Minibinder design against a Streptomyces EFG/EF2 domain

A phenylalanine on a beta strand is the most distinctive residue of this site, an aromatic ring among mostly small or charged side chains from strands, helices and a glycine-rich loop. The target is a translation elongation factor EFG/EF2 domain-containing protein from Streptomyces, and the sequence shown may be a single domain of it.

Target sequence: MRTFPSRPLREVRVSWVRQNCCGVFAVATVDVEPGPPGFAVEVAGGAVRDPDAHRETAPVFTAALAEGFRAELAARCPRVPLAVTVVVRELVIHPVDSTEHAFRTAGRCAAAEALDRLHGAAPTPVRRAPGRTSTKG

Starting minibinder, 67 residues: MKRLEFDRPRKLRVKAGKEEMILRAKVRTYKDENGKWRVQLQSVDENGTIFRYVFPLEDAEIEEVEE

In silico complex, binder last:
Amino acid sequence: MRTFPSRPLREVRVSWVRQNCCGVFAVATVDVEPGPPGFAVEVAGGAVRDPDAHRETAPVFTAALAEGFRAELAARCPRVPLAVTVVVRELVIHPVDSTEHAFRTAGRCAAAEALDRLHGAAPTPVRRAPGRTSTKG
Amino acid sequence: MKRLEFDRPRKLRVKAGKEEMILRAKVRTYKDENGKWRVQLQSVDENGTIFRYVFPLEDAEIEEVEE
């Protein structure tokens, strides 16, 4: 397979948050799926948390996320054709701290994580056993 | 079962639950893997990025608006 992505990736999570200085908040979960040639973003129903409060900004921040994702792919894999649908499963927006720049950065981070998974990083299990799993039990 | 489809981009006002937006999009309807009817809006920006928004058909109100 010579296109991005070479296989589906599930639950690519990004949390780009800084709270102690200048507020920065961009949180997203995406699936990265093979699709028709090109770059597509699908927003799953219910992906936006608290959608009434964010009706005007959610499309803007989704576009910023997409822009960052695409930019990172272009920077790291300029010769790899895209045949991808990025499915936004969760988009979390802070009414004050979220900006287009924060979501653009989150998009770049999501693409970097996806590429890391594809390039031989161990798959990150979503269900890493929580603290309840005892090695003595 | 009524289909609501726009096979070419149109300027549309869409209201679905609490969400409301105005965008230039194509619209198609389809039955998903669970047998639920969905409406999909699709737009393409100047960079060629495709955006898809999907809502339950029963929640969606779509009307064409003038340019």

All structures and effects on binding described here are computed, and none has been tested by experiment. Each mutant is made from, and compared with, the working design, meaning the best design up to that point.

Mutant 1. With tyrosine in place of Thr49 and proline in place of Phe51, both on the binder's fourth strand, predicted affinity falls. Neither design has a reliable placement on the target, so contacts cannot explain the result. Proline lacks a backbone NH and may disrupt the strand. The starting sequence remains the working design.

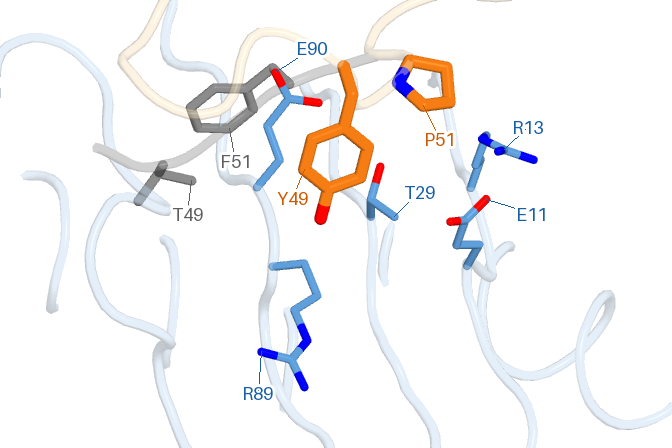
Proline in place of Phe51 and tyrosine in place of Thr49 near target Glu11, Arg13 and Arg89, with the old binder laid onto the new pose; old side chains are gray, new ones orange and target residues blue. In every panel, a dashed line is a polar contact in that particular model; only those that persist from model to model count as bonds in the text.

Mutant 2. The fourth strand takes valine in place of Phe51 and arginine in place of Val54, and the modelled interface deteriorates. One mutation shrinks a hydrophobic side chain and the other adds a charge, but with the docking still uncertain, neither can be tied to a contact. Both are dropped.

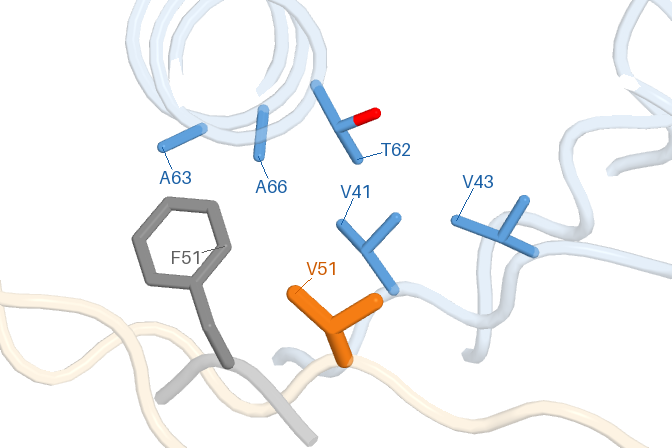
Valine in place of Phe51, with target Val41, Val43, Thr62, Ala63 and Ala66.

Mutant 3. Tyrosine in place of Lys18, in a binder loop, and tyrosine in place of Ile50, on the fourth strand, lower predicted affinity. The added rings do not settle the binder on the target, leaving no dependable contacts to interpret. The working design stays as it is.

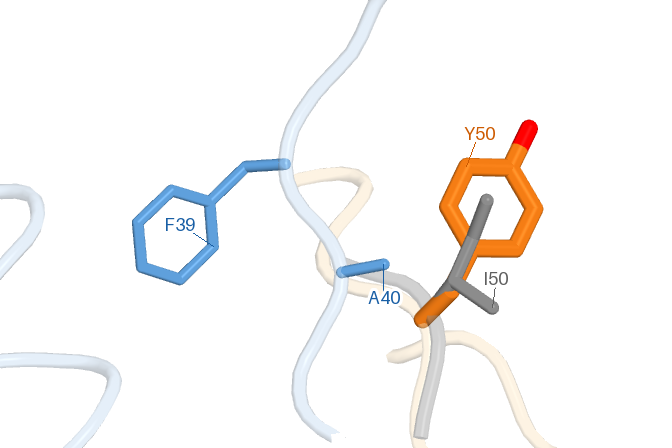
Tyrosine in place of Ile50, beside target Phe39 and Ala40.

Mutant 4. Glutamate in place of Arg8, in a loop, and valine in place of Arg28, on the second strand, leave predicted affinity about the same. The binder becomes more negative, yet its position on the target stays unresolved. Neither mutation is kept.

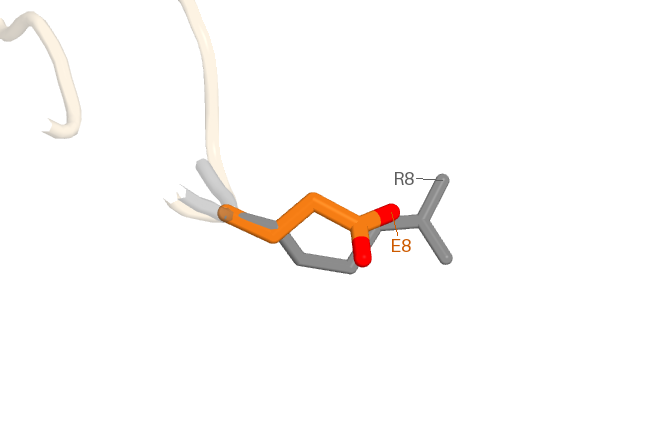
Glutamate in place of Arg8, with the old binder laid onto the new pose and no target residue close enough to draw.

Mutant 5. Given tryptophan in place of the loop residue Lys18 and tyrosine in place of Arg52 on the fourth strand, the modelled interface deteriorates. Trading these positive charges for aromatic rings produces no trustworthy binding mode, so the cause is unclear. The starting sequence carries on.

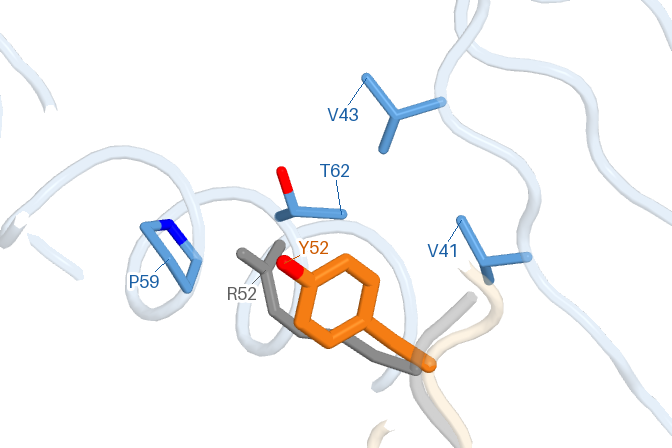
Tyrosine in place of Arg52 near target Val41, Val43, Pro59 and Thr62, with the old binder laid onto the new pose.

Mutant 6. With phenylalanine in place of Met21 on the second strand and isoleucine in place of Val54 on the fourth, predicted affinity rises. The binder now has a well-defined placement, with Phe21 resting against target Pro59 and Ile54 against target Glu42. Aromatic rings sit well on proline, and isoleucine adds nonpolar surface while still suiting a strand, so either or both may help. This mutant becomes the working design.

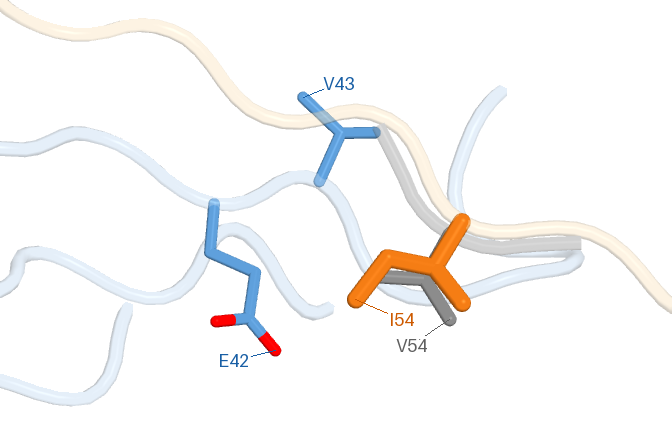
Isoleucine in place of Val54, beside target Glu42 and Val43.

Mutant 7. Arginine in place of Gln40 on the third strand accompanies tyrosine in place of Ile50 on the fourth, and predicted affinity falls. Binder position 40 has no lasting target contact in either form. Tyr50 keeps the isoleucine's backbone hydrogen bonds to target Phe39 and Val41 and its contact with Ala40. Elsewhere, binder Arg52 loses its salt bridge to target Glu42, which may reflect a less favorable fit along the strand. Both mutations are discarded.

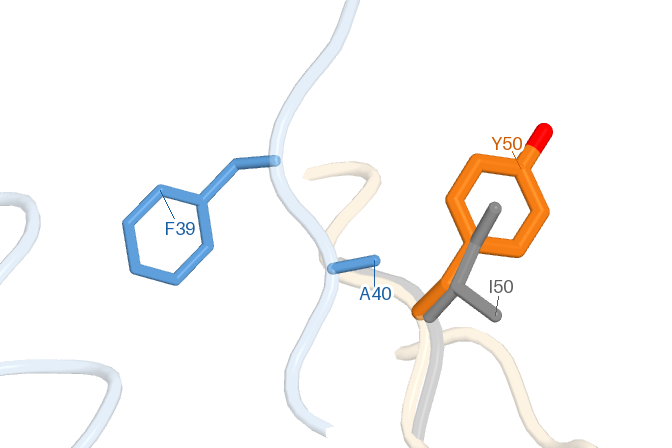
Tyrosine in place of Ile50, shown with target Phe39 and Ala40.

Mutant 8. The binder's loops receive valine in place of Leu4 and glutamine in place of Asn47, and the modelled interface is essentially unchanged. Position 4 does not engage the target steadily before or after. Gln47 retains the asparagine's hydrogen bond to target Arg70, plausibly because a bond involving backbone can tolerate a longer side chain. The working design is retained.

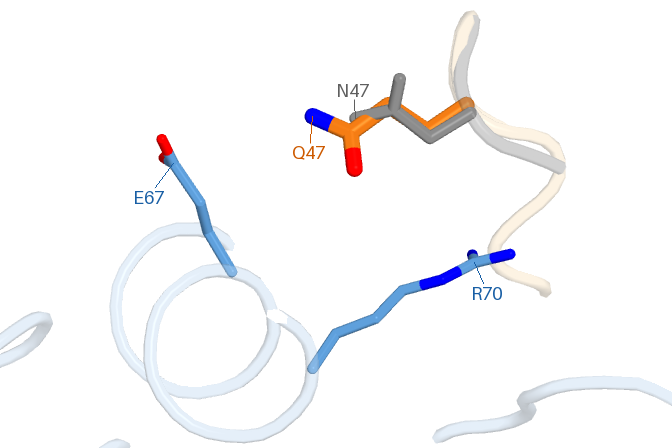
Glutamine in place of Asn47, near target Glu67 and Arg70.

Mutant 9. With glycine in place of Met1 at the binder's N terminus and valine in place of Ile22 on the second strand, the modelled interface deteriorates. Neither residue at position 1 holds a target contact. Ile22 lies against target Glu56, and the shorter valine loses that contact. The reduced reach is the likelier cause, though it is not tested alone. Neither mutation goes forward.

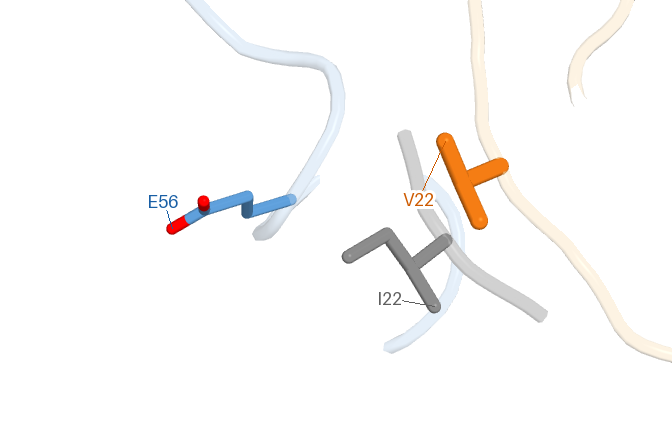
Valine in place of Ile22, with target Glu56.

Mutant 10. Arginine in place of Ile22 on the second strand and glutamine in place of Arg52 on the fourth make predicted affinity fall sharply. In the working design, Ile22 meets target Glu56, while Arg52 pairs its backbone with target Val41 and Val43 and lies along Glu42 in a salt bridge. The mutant has no reliable placement at all. Disturbing both contacting strands at once may be more than the interface can absorb, and the pair is dropped.

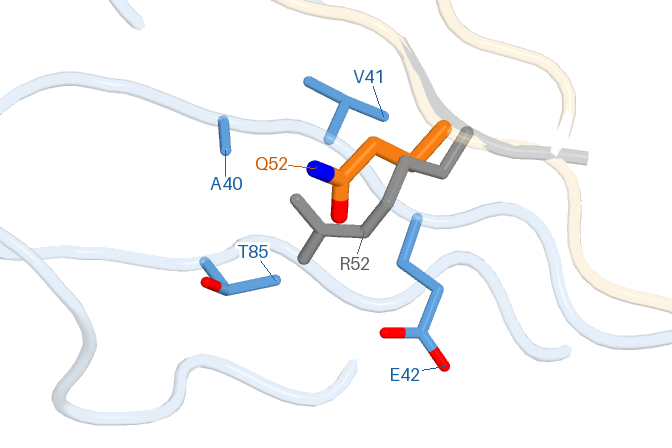
Glutamine in place of Arg52, among target Ala40, Val41, Glu42 and Thr85.

Mutant 11. The second strand takes aspartate in place of Glu19 and glutamine in place of Glu20, and predicted affinity rises substantially. Where Glu19 touches target Val48, the shorter Asp19 fits against Gly45 and hydrogen bonds to the backbone of Gly46. Position 20 exchanges backbone pairing with target Ala53 and contact with His54 for packing and a hydrogen bond with Asp52, a carboxylate that should prefer a neutral amide to another acid. Binder Ile22 gains backbone pairing and packing with target Arg55, and binder Leu23 reaches target Pro59, while binder Arg52 and Ile54 cease to pack against target Glu42. A better seated second strand appears to outweigh those losses. Both mutations enter the working design, their separate contributions unknown.

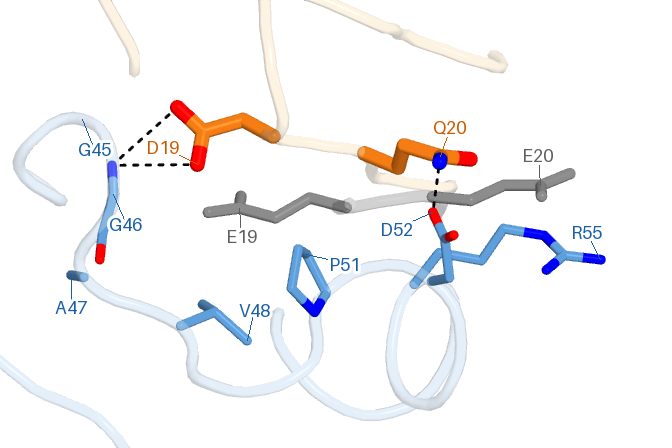
Aspartate in place of Glu19 and glutamine in place of Glu20, with target Gly45, Gly46, Val48, Asp52 and Arg55.

Mutant 12. With methionine in place of Phe21 on the second strand and arginine in place of Ile50 on the fourth, predicted affinity holds about level. Phe21 sits against target Val48 and Pro59, whereas methionine only grazes Arg55 and Pro59. Arg50 keeps backbone pairing with target Val41 but gives up Phe39 and Ala40. Binder Arg52 regains packing with target Glu42, which may compensate, although the contacts do not fully explain the even result. The working design keeps Phe21 and Ile50.

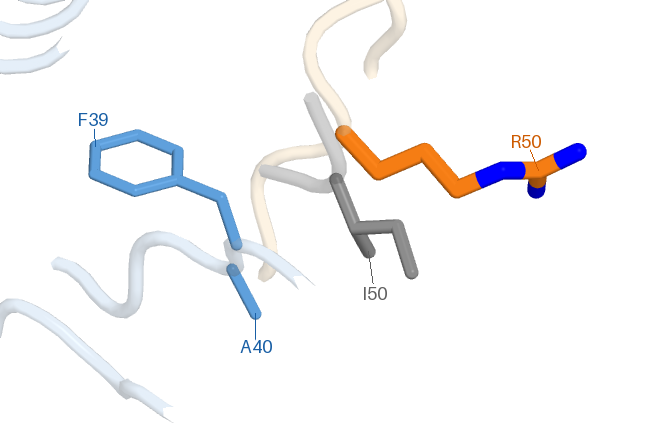
Arginine in place of Ile50, beside target Phe39 and Ala40.

Mutant 13. Tyrosine in place of Phe6 and isoleucine in place of Val65, both in binder loops, improve the modelled interface. Neither position is in sustained contact with the target before or after, so the contacts offer no explanation. An effect on the binder's own fold is possible. Both mutations are carried forward.

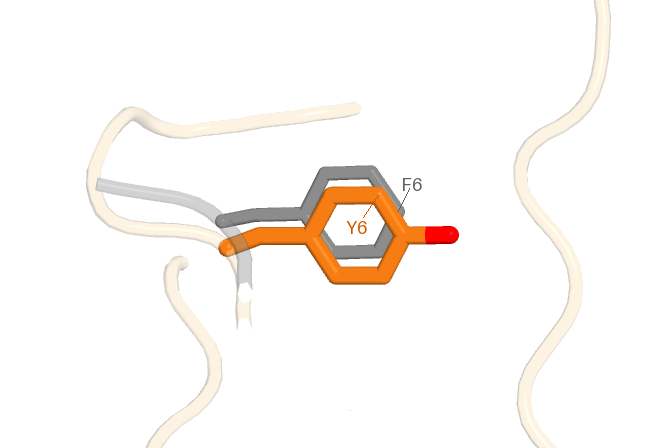
Tyrosine in place of Phe6, with no target residue near enough to draw.

Mutant 14. The second strand receives tryptophan in place of Gln20 and aspartate in place of Phe21, and the modelled interface deteriorates severely. Beforehand, Gln20 hydrogen bonds to target Asp52, and Phe21 covers target Val48, Ala58 and Pro59. Afterward, the binder no longer docks convincingly. A carboxylate is probably a poor match for that nonpolar patch, and the bulky indole may not fit beside it. Both are rejected.

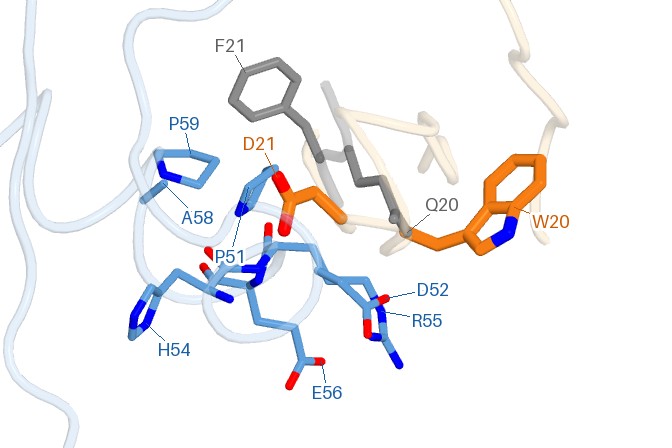
Tryptophan in place of Gln20 and aspartate in place of Phe21, laid onto the earlier design's pose near target Asp52, Arg55, Ala58 and Pro59.

Mutant 15. Glutamine in place of Gly48 and tyrosine in place of Phe51, both on the fourth strand, make little difference to predicted affinity. Binder position 48 only brushes target Phe39 and Arg70 either way. Phe51 nestles among target Val41, Thr62, Ala63 and Ala66, and tyrosine keeps all of these but Thr62, suggesting that the shared ring does the work. Neither mutation is adopted.

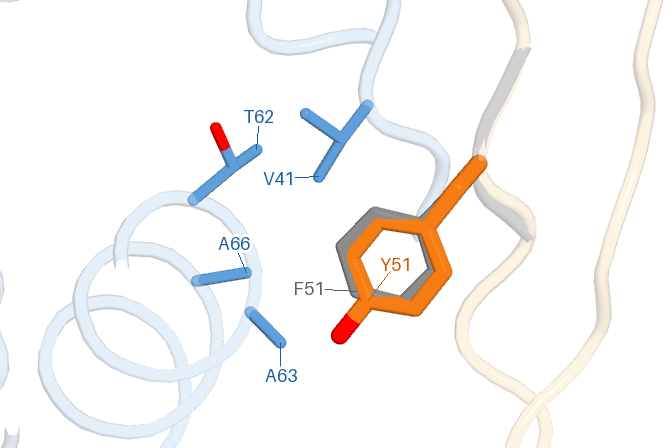
Tyrosine in place of Phe51, among target Val41, Thr62, Ala63 and Ala66.

Mutant 16. With tyrosine in place of Phe51 and lysine in place of its strand neighbor Arg52, the modelled interface fares about the same. Tyr51 again contacts target Val41, Ala63 and Ala66. Lys52 preserves the backbone bonds to target Val41 and Val43 but lacks the salt bridge to Glu42, so that bridge seems dispensable here. The working design is unchanged.

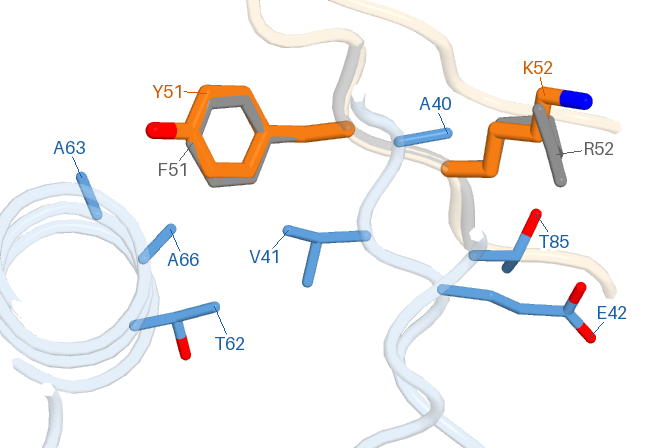
Tyrosine in place of Phe51 and lysine in place of Arg52, with target Val41, Glu42, Thr62, Ala63 and Ala66.

Mutant 17. Lysine in place of the loop residue Asn47 comes with asparagine in place of Phe51 on the fourth strand, and predicted affinity falls steeply. The binder docks differently: position 47 loses its hydrogen bond to target Arg70 and merely skims Ala74, while Asn51 leaves the ring's contacts behind to lie against Arg70 and hydrogen bond with it. A small polar amide probably cannot replace the ring on that largely nonpolar surface, and lysine may also be repelled by Arg70. Both mutations are dropped.

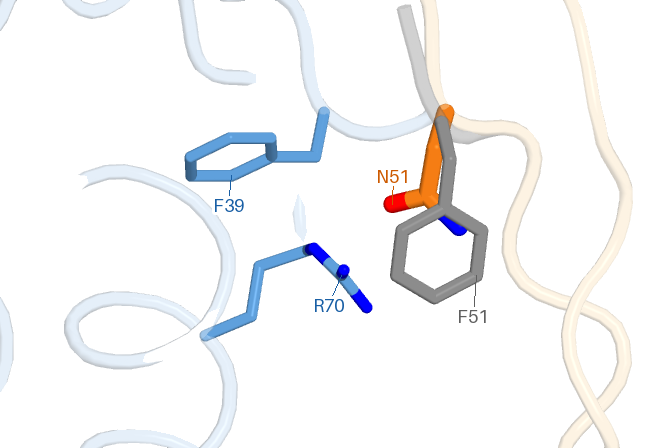
Asparagine in place of Phe51 near target Phe39 and Arg70, with the old binder laid onto the new pose.

The best design overall is mutant 13, which differs from the start by Tyr6, Asp19, Gln20, Phe21, Ile54 and Ile65. Its interface is confidently modelled, and its predicted affinity is far above that of the starting design.

Final sequence: MKRLEYDRPRKLRVKAGKDQFILRAKVRTYKDENGKWRVQLQSVDENGTIFRYIFPLEDAEIEEIEE

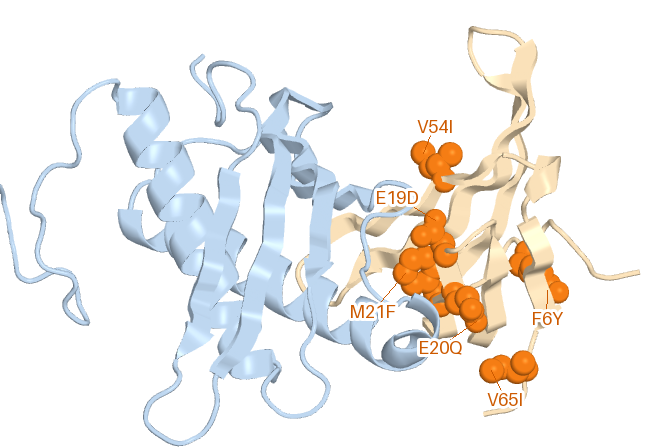
The whole final complex, with the target pale blue, the binder pale orange and the side chains that differ from the start as orange spheres.

The predictions favor a binder that holds this target with two strands. On the fourth strand, Ile50 and Arg52 pair through their backbones with target Phe39, Val41 and Val43. Binder Tyr53 covers target Val43, and binder Asn47 and Thr49 hydrogen bond to target Arg70. Binder position 51 is best served by an aromatic ring, phenylalanine or tyrosine, between target Val41 and the helix bearing Ala63 and Ala66. Binder position 52 accepts arginine or lysine.

On the second strand, the models favor a short aspartate at 19 against the target's glycine loop together with a neutral amide at 20 facing target Asp52. Hydrophobic side chains follow: Phe21 and Leu23 over target Pro59, with methionine apparently tolerated at 21, and an isoleucine at 22 that reaches target Arg55 and Glu56. Tyr6, Ile54 and Ile65 accompany predicted gains but make no steady contact in the final complex.

The predictions weigh against proline, valine or asparagine at binder position 51, tyrosine at 50, glutamine or tyrosine at 52, valine or arginine at 22, and tryptophan at 20 with aspartate at 21. Each of these is seen only alongside a second mutation, so its individual cost remains an inference.